# Editing a nanobody against a NifU domain protein

The target is a bacterial NIF system FeS cluster assembly NifU C-terminal domain-containing protein.

Target sequence: MSIEARIEEALIPIREAIQTDGGDVEFVSYDEDLKTVFVSLTGQCVGCPASVMTLKMGVERAIRQEIPEIEHVEAY

Starting nanobody, numbered sequentially along the chain: QLQLVESGGGLVQAGGSMRLSCAASGTDGKLIHGWHRQAPGKQRELVAKIGYRIIRYDDSVKGRFTISRDNTKNTVYLQMNSLKVEDTAVYYCAASYIGKRGELYWGQGTQVTVSS

Modelled complex:
């Protein structure tokens, strides 16, 4: 299973939790050199920087729990 | 079309410093930037890479080189301090679009020569 497919699977429960609160997270790409997943965050919390940082950190924590070799998540 | 132009290379004595610049033009999205280098007879290798905020350096340059980005100028820099003869190479700027499948875009390269 590719790293991208593993990321998509790890995001399923995270997306369900975020969608319950009126938001969404989408996988965009993975950069192997940076060990970094890029995601797009949408919904009601996008306009609040503190909420975006909290959500990004929560997504990062959850992905790393399932895929420890990933080091970072960035939202853009 | 995305174009990358390096500048700042040249001759420097060991222990010295040099700053490389990479100006990007014709962009239509957000970029991941990197610097690679190729010494004579060796394969091109990654030196430093920068995403949005996350940065990675090759172990051989950690603590000596710093990559940075100025988004207002669409320019990425490589500050090289404490240069060694081993750092002699052609340095290439590279970029790829976040969220697009595709190959890296490359500059033409700039020669850095470190004399002892």
């Amino acid at each position: 299973m590719s790293i991208e497919a593993r990321i998509e699977e790890a995001l399923i429960p995270i997306r369900e939790a975020i969608q319950t609160d009126g938001g969404d997270v989408e996988f965009v790409s993975y950069d192997e050199d940076l060990k970094t997943v890029f995601v797009s965050l949408t919904g009601q919390c996008v306009g609040c920087p503190a909420s975006v940082m909290t959500l990004k950190m929560g997504v990062e924590r959850a992905i790393r729990q399932e895929i420890p070799e990933i080091e970072h998540v960035e939202a853009y | 079309q995305l174009q990358l132009v390096e500048s700042g290379g040249g001759l420097v004595q060991a222990g010295g410093s040099m700053r490389l610049s990479c100006a990007a033009s014709g962009t239509d999205g957000k970029l991941i930037h990197g610097w690679h280098r190729q010494a004579p007879g060796k394969q091109r290798e990654l030196v430093a890479k920068i995403g949005y905020r996350i940065i990675r350096y090759d172990d051989s340059v950690k603590g000596r080189f710093t990559i940075s980005r100025d988004n207002t100028k669409n320019t990425v820099y490589l500050q090289m301090n404490s240069l060694k003869v081993e750092d002699t190479a052609v340095y290439y700027c590279a970029a790829s679009y976040i969220g697009k499948r595709g190959e890296l875009y490359w500059g033409q390269g700039t020669q850095v020569t470190v004399s002892s």

All structures here are computed rather than measured, so every effect on binding is a prediction.

## 1. What do p.Ile50Val and p.Gly51Pro do together?

In the binder's CDR2, Ile50 grazes target Leu34, and Gly51 grazes target Leu34 and Phe38. The pair is predicted to be severely damaging. No reliable pose emerges; proline may distort the backbone, but neither edit is tested alone.

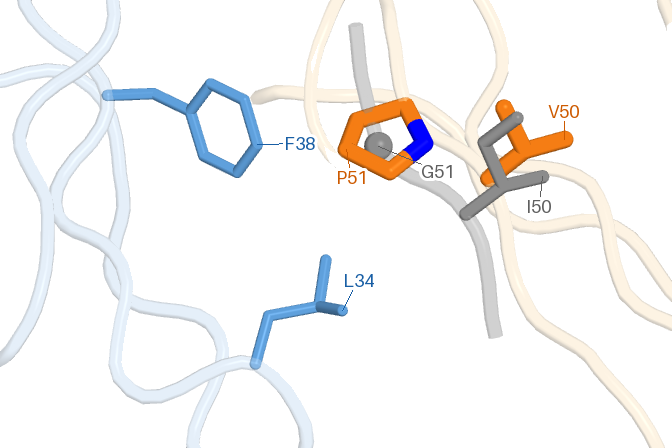
Edits p.Ile50Val and p.Gly51Pro, with old side chains gray, new ones orange, and target Leu34 and Phe38 blue. Dashes in these pictures mark polar contacts in a single prediction; some don't hold up in repeat predictions, and the text doesn't count them.

## 2. How do p.Arg53Tyr and p.Ile98Leu fare?

Arg53 in CDR2 makes a backbone hydrogen bond to target Glu74, while Ile98 in CDR3 rests against target Phe38 and Tyr76. The edits are predicted to be tolerated, without displacing the running best. These contacts persist, plausibly because backbone bonding needs no particular side chain and leucine resembles isoleucine.

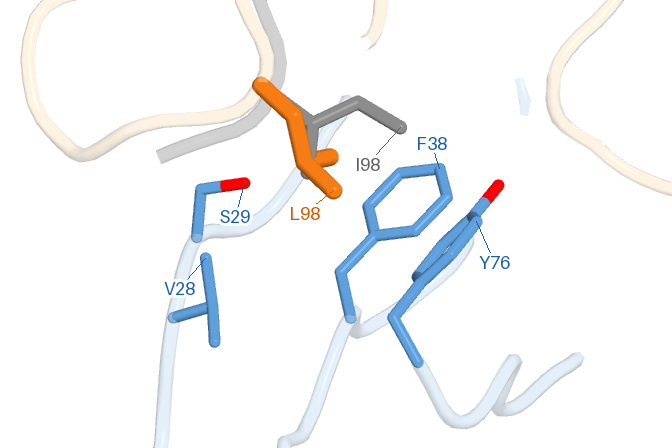
Edit p.Ile98Leu beside target Val28, Ser29, Phe38 and Tyr76.

## 3. What follows from p.Ile32Trp?

Ile32 in CDR1 nestles against target Asp31 and Phe38. The edit is expected to reduce affinity sharply. The complex has no trustworthy arrangement, suggesting that tryptophan is too bulky here.

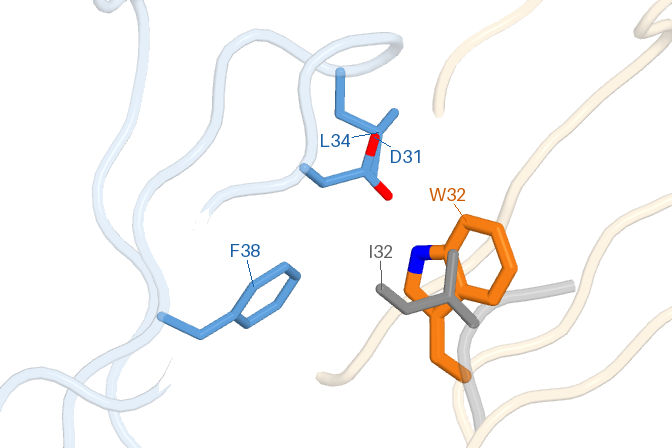
Edit p.Ile32Trp with target Asp31, Leu34 and Phe38.

## 4. What does p.Gly51Asp change?

Binder Gly51 only brushes target Leu34 and Phe38. Aspartate is computed to be unfavorable. It presses against both, probably a poor setting for a charge, and binder Arg53 and Ile54 lose their backbone hydrogen bonds to target Glu74.

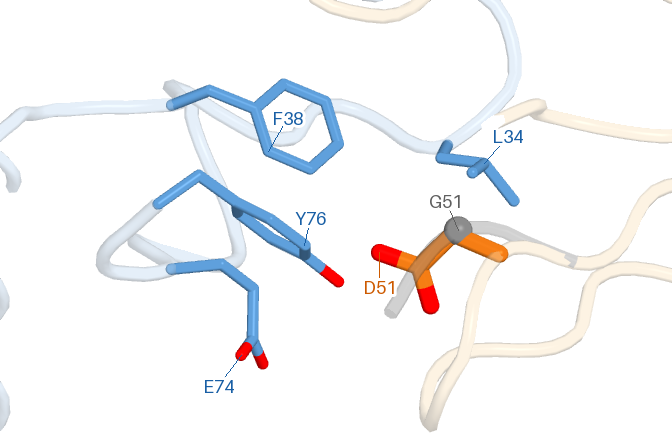
Edit p.Gly51Asp among target Leu34, Phe38, Glu74 and Tyr76.

## 5. Does p.Tyr52Ser matter?

Tyr52 in CDR2 leans on target Glu74. Serine is predicted to be neutral and is not kept. It hydrogen-bonds to that glutamate, perhaps offsetting the lost ring contact.

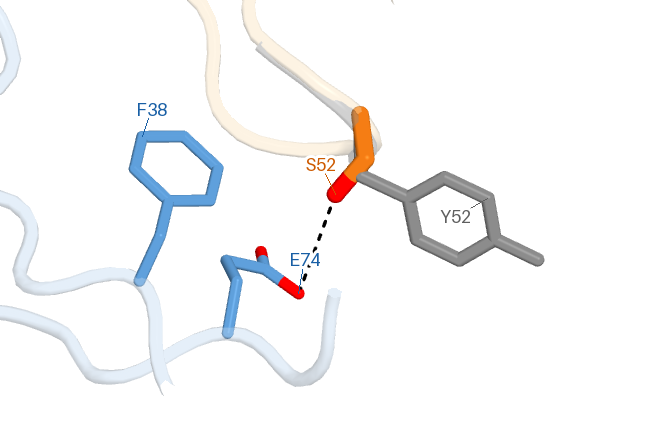
Edit p.Tyr52Ser near target Phe38 and Glu74.

## 6. How does p.Ile32Asp compare?

Binder Ile32 contacts target Asp31 and Phe38. This edit is expected to hurt badly. The pose becomes uncertain, likely because aspartate removes nonpolar surface and brings like charges together.

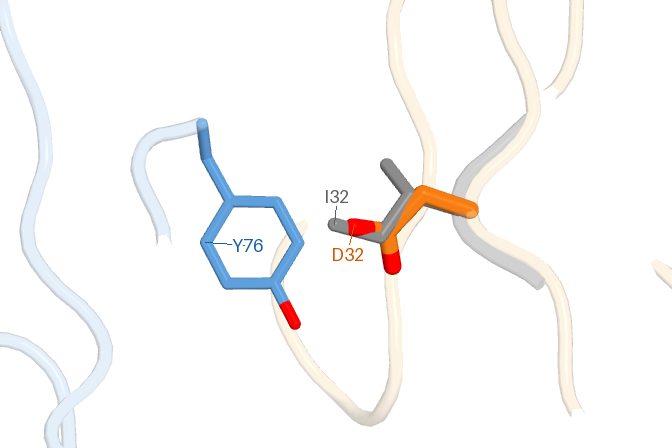
Edit p.Ile32Asp with target Tyr76, the old binder overlaid on the new pose.

## 7. What about p.Ile32Phe with p.Gly51Glu?

Binder Ile32 sits against target Asp31 and Phe38, and Gly51 skims target Leu34 and Phe38. The combination is computed to be highly unfavorable. With no dependable pose, crowding and buried charge are only possible explanations.

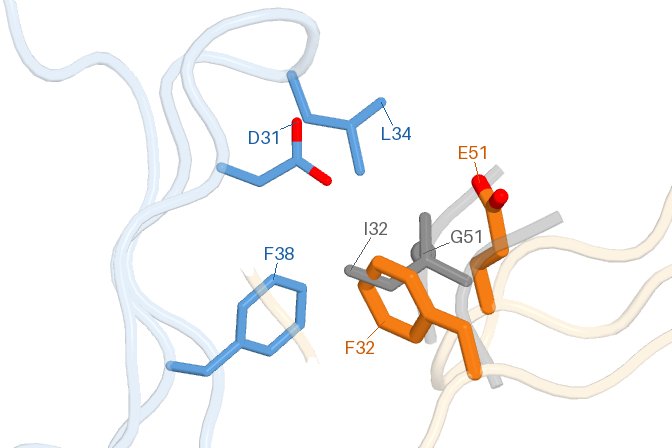
Edits p.Ile32Phe and p.Gly51Glu beside target Asp31, Leu34 and Phe38.

## 8. Where do p.Arg53Gln and p.Gly99Pro lead?

Binder Arg53 has its backbone bond to target Glu74, while Gly99 in CDR3 hardly reaches target Val28, Ser29 and Tyr76. The pair is predicted to be advantageous and becomes the running best.

Gln53 keeps the bond, Pro99 settles against target Val28 and Tyr76, and binder Lys100 gains a hydrogen bond to the backbone of target Tyr30. Proline may add nonpolar contact while stiffening the loop, though its contribution is not isolated.

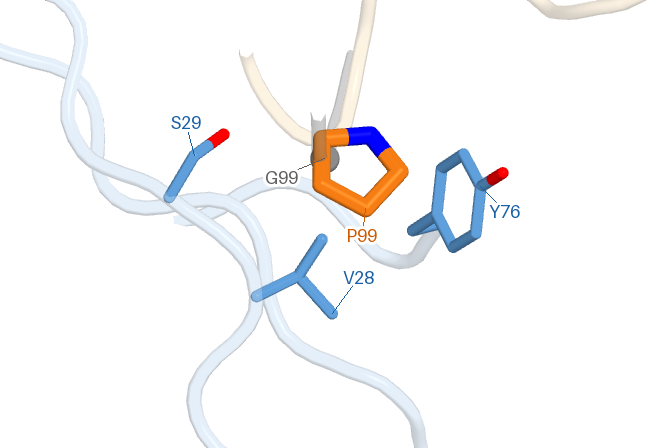
Edit p.Gly99Pro with target Val28, Ser29 and Tyr76.

## 9. What happens with p.Gly51Ala?

Binder Gly51 now lightly touches target Leu34, Phe38 and Glu74. Alanine is expected to enhance affinity and is carried forward.

Its methyl group meets target Phe38, and binder Ile54 gains contact with target Thr36, although binder residues 52 to 54 lose their backbone bonds to target Glu74. A small nonpolar group apparently fills a space that suits aspartate poorly.

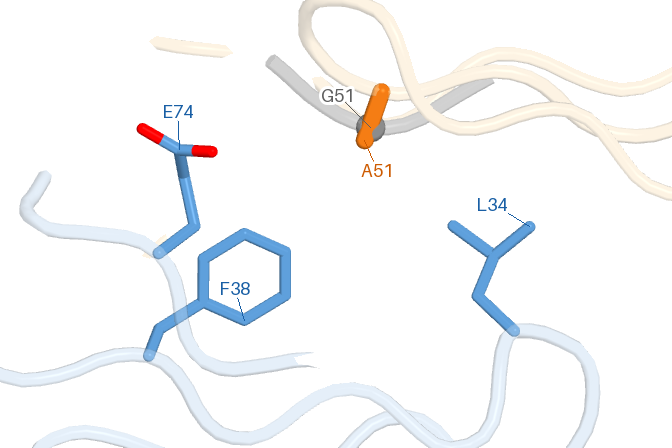
Edit p.Gly51Ala near target Leu34, Phe38 and Glu74.

## 10. How do p.Lys30Ile and p.Ile54Ser play out?

Lys30 in CDR1 grazes target Tyr76, and Ile54 in CDR2 lies against target Leu34, Thr36 and His72. Together the edits are expected to hurt.

Ile30 packs against target Tyr76, and Ser54 hydrogen-bonds to target Thr36 and Glu74 but leaves Leu34. The new bonds may not repay the lost hydrophobic contact, though either edit could be responsible.

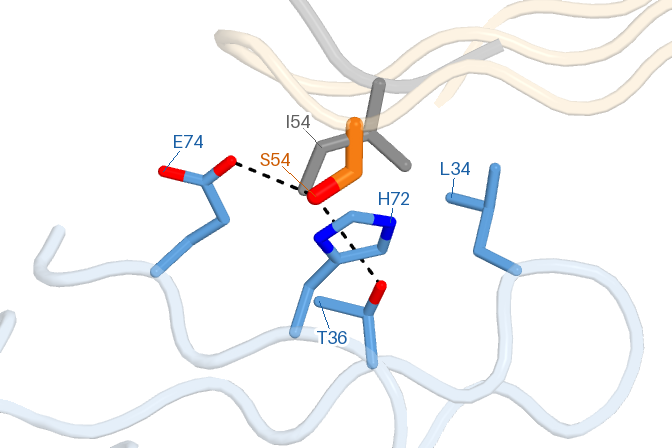
Edit p.Ile54Ser among target Leu34, Thr36, His72 and Glu74.

## 11. What does p.Ile32Phe do alone?

Binder Ile32 still meets target Asp31 and Phe38. The substitution is predicted to be very damaging. Phe32 contacts target Tyr76 instead, while binder Ile98 loses target Phe38 and Tyr76, and Pro99 loses target Val28. The ring seems to push CDR3 out of place.

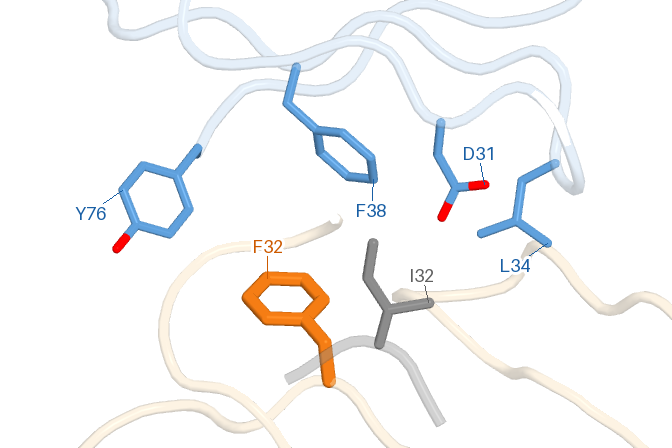
Edit p.Ile32Phe with target Asp31, Leu34, Phe38 and Tyr76.

## 12. What comes of p.Tyr52Val and p.Arg56Gln?

In CDR2, Tyr52 now rests on target Phe38 and Glu74, and Arg56 forms a salt bridge with target Asp33. This design is computed to be strongly unfavorable.

Val52 keeps only the glutamate contact, Gln56 scarcely reaches the target, and binder Ile54 trades target Thr36 for Glu74. Loosening CDR2 at several points may explain the drop, but the edits' shares are unknown.

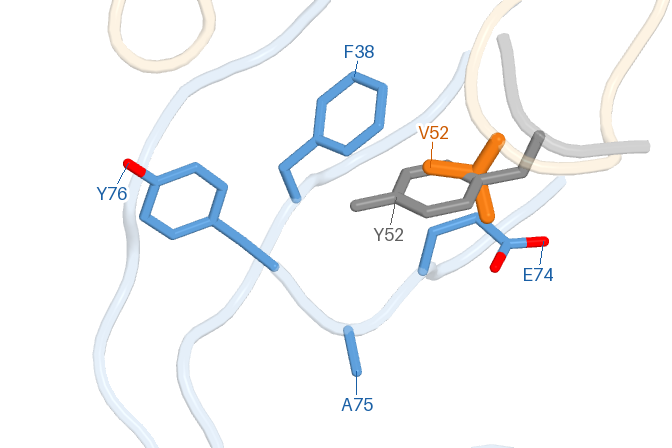
Edit p.Tyr52Val beside target Phe38, Glu74, Ala75 and Tyr76.

## 13. Do p.His33Trp and p.Ile54Thr shift the balance?

His33 in CDR1 has no lasting target contact, while binder Ile54 touches target Leu34, Thr36 and His72. Predicted affinity is about unchanged, so the running best stands.

Trp33 also stays off the interface. Thr54 retains target Leu34 and His72 and hydrogen-bonds to Glu74, so its methyl group may preserve packing that serine cannot.

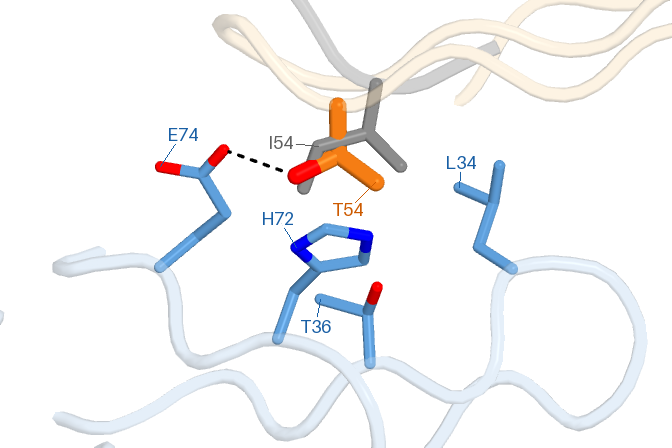
Edit p.Ile54Thr among target Leu34, Thr36, His72 and Glu74.

## 14. What is the effect of p.Ile98Pro?

Binder Ile98 lies on target Phe38 and Tyr76. Proline is expected to reduce affinity. It keeps both contacts and adds a backbone bond to target Ser29, but binder Ile32 loses target Asp31 and binder Arg56 loses its salt bridge. The binder may shift, though the contacts give no clear cause.

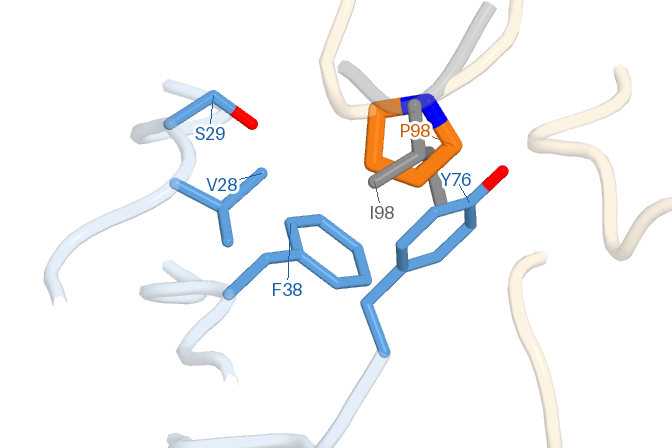
Edit p.Ile98Pro near target Val28, Ser29, Phe38 and Tyr76.

## 15. How does p.Ile32Glu combine with p.Tyr52His?

Binder Ile32 touches target Asp31, binder Tyr52 touches target Glu74, and both meet target Phe38. The pair is predicted to be deeply damaging. No convincing pose results; repulsion between Glu32 and target Asp31 is plausible, but histidine may contribute.

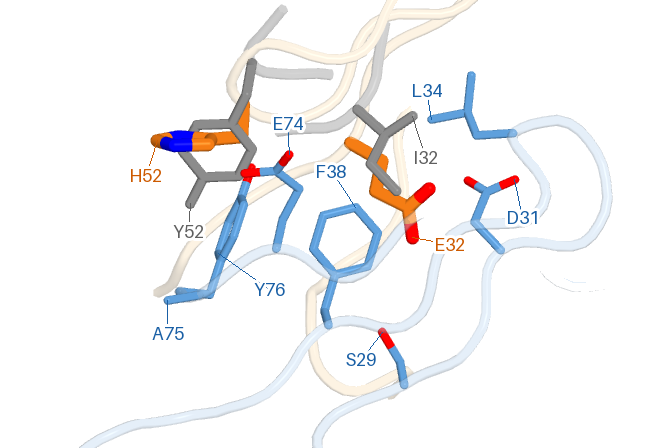
Edits p.Ile32Glu and p.Tyr52His with target residues including Asp31, Phe38 and Glu74.

## 16. What difference does p.Arg56Asn make?

Binder Arg56 both packs against and forms a salt bridge with target Asp33. Asparagine is predicted to be tolerated, with no gain, and is not adopted. It keeps the packing alone, suggesting that this salt bridge is dispensable.

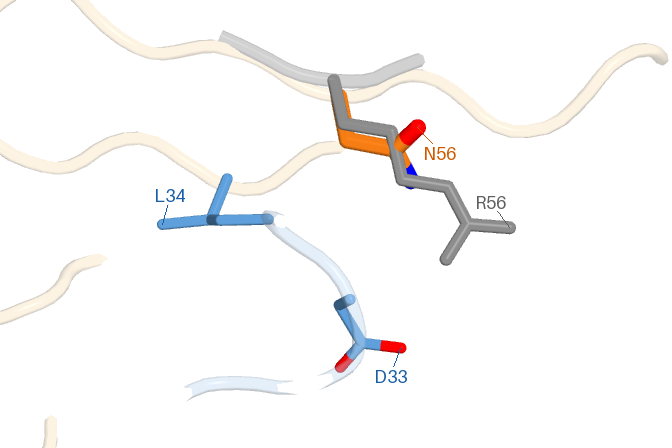
Edit p.Arg56Asn beside target Asp33 and Leu34.

## 17. What do p.Arg56Trp and p.Arg101Pro bring?

Binder Arg56 pairs with target Asp33, whereas Arg101 in CDR3 has no steady partner on the target. The edits are computed to be favorable and join the running best.

Trp56 only brushes target Asp33 and Leu34, but Pro101 rests on target Ser29. Binder Ile98 gains a backbone bond to that serine, and binder Tyr52 hydrogen-bonds to the backbone of target Ala75. A better-organized CDR3 could be the reason, although neither edit is tested separately.

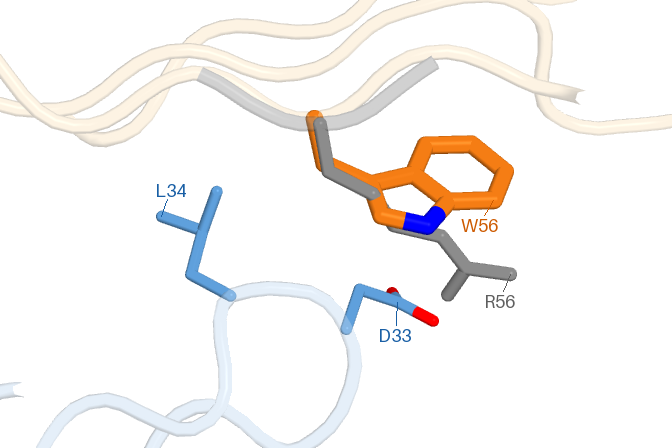
Edit p.Arg56Trp beside target Asp33 and Leu34.

## What does this target want from a binder?

The best design overall carries p.Gly51Ala, p.Arg53Gln, p.Arg56Trp, p.Gly99Pro and p.Arg101Pro. Its interface is modelled with confidence, and it is predicted to bind far better than the start.

Final sequence: QLQLVESGGGLVQAGGSMRLSCAASGTDGKLIHGWHRQAPGKQRELVAKIAYQIIWYDDSVKGRFTISRDNTKNTVYLQMNSLKVEDTAVYYCAASYIPKPGELYWGQGTQVTVSS

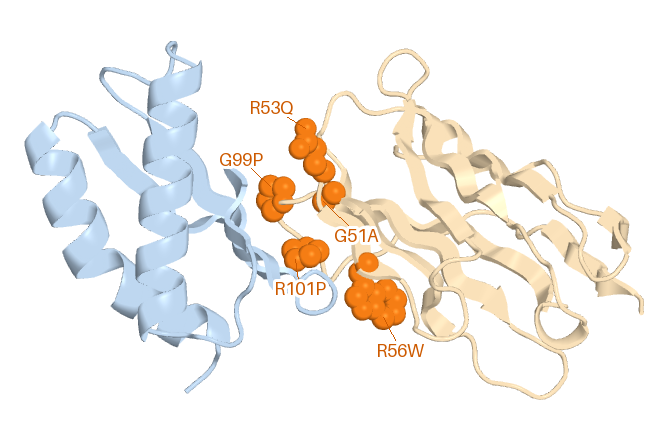
The final complex, with the target pale blue, the binder pale orange and side chains that differ from the start as orange spheres.

The predictions favor closely fitted nonpolar side chains around target Phe38: isoleucine at binder position 32, alanine at 51, and isoleucine or leucine at 98. Binder position 54 appears to need enough nonpolar surface to reach target Leu34, as isoleucine and threonine do. In CDR3, prolines at 99 and 101, each introduced with another edit, extend contact across target Val28, Ser29 and Tyr76.

Binder Lys49, never edited, forms salt bridges with target Asp31 and Asp33, and binder Tyr52 spans target Phe38, Glu74 and Ala75. Binder positions 53 and 56 look more permissive.

The predictions argue against aromatic or acidic residues at binder position 32, aspartate at 51, proline at 98, and Val52 combined with Gln56. Overall, they favor snug packing more consistently than extra hydrogen bonds to target Glu74.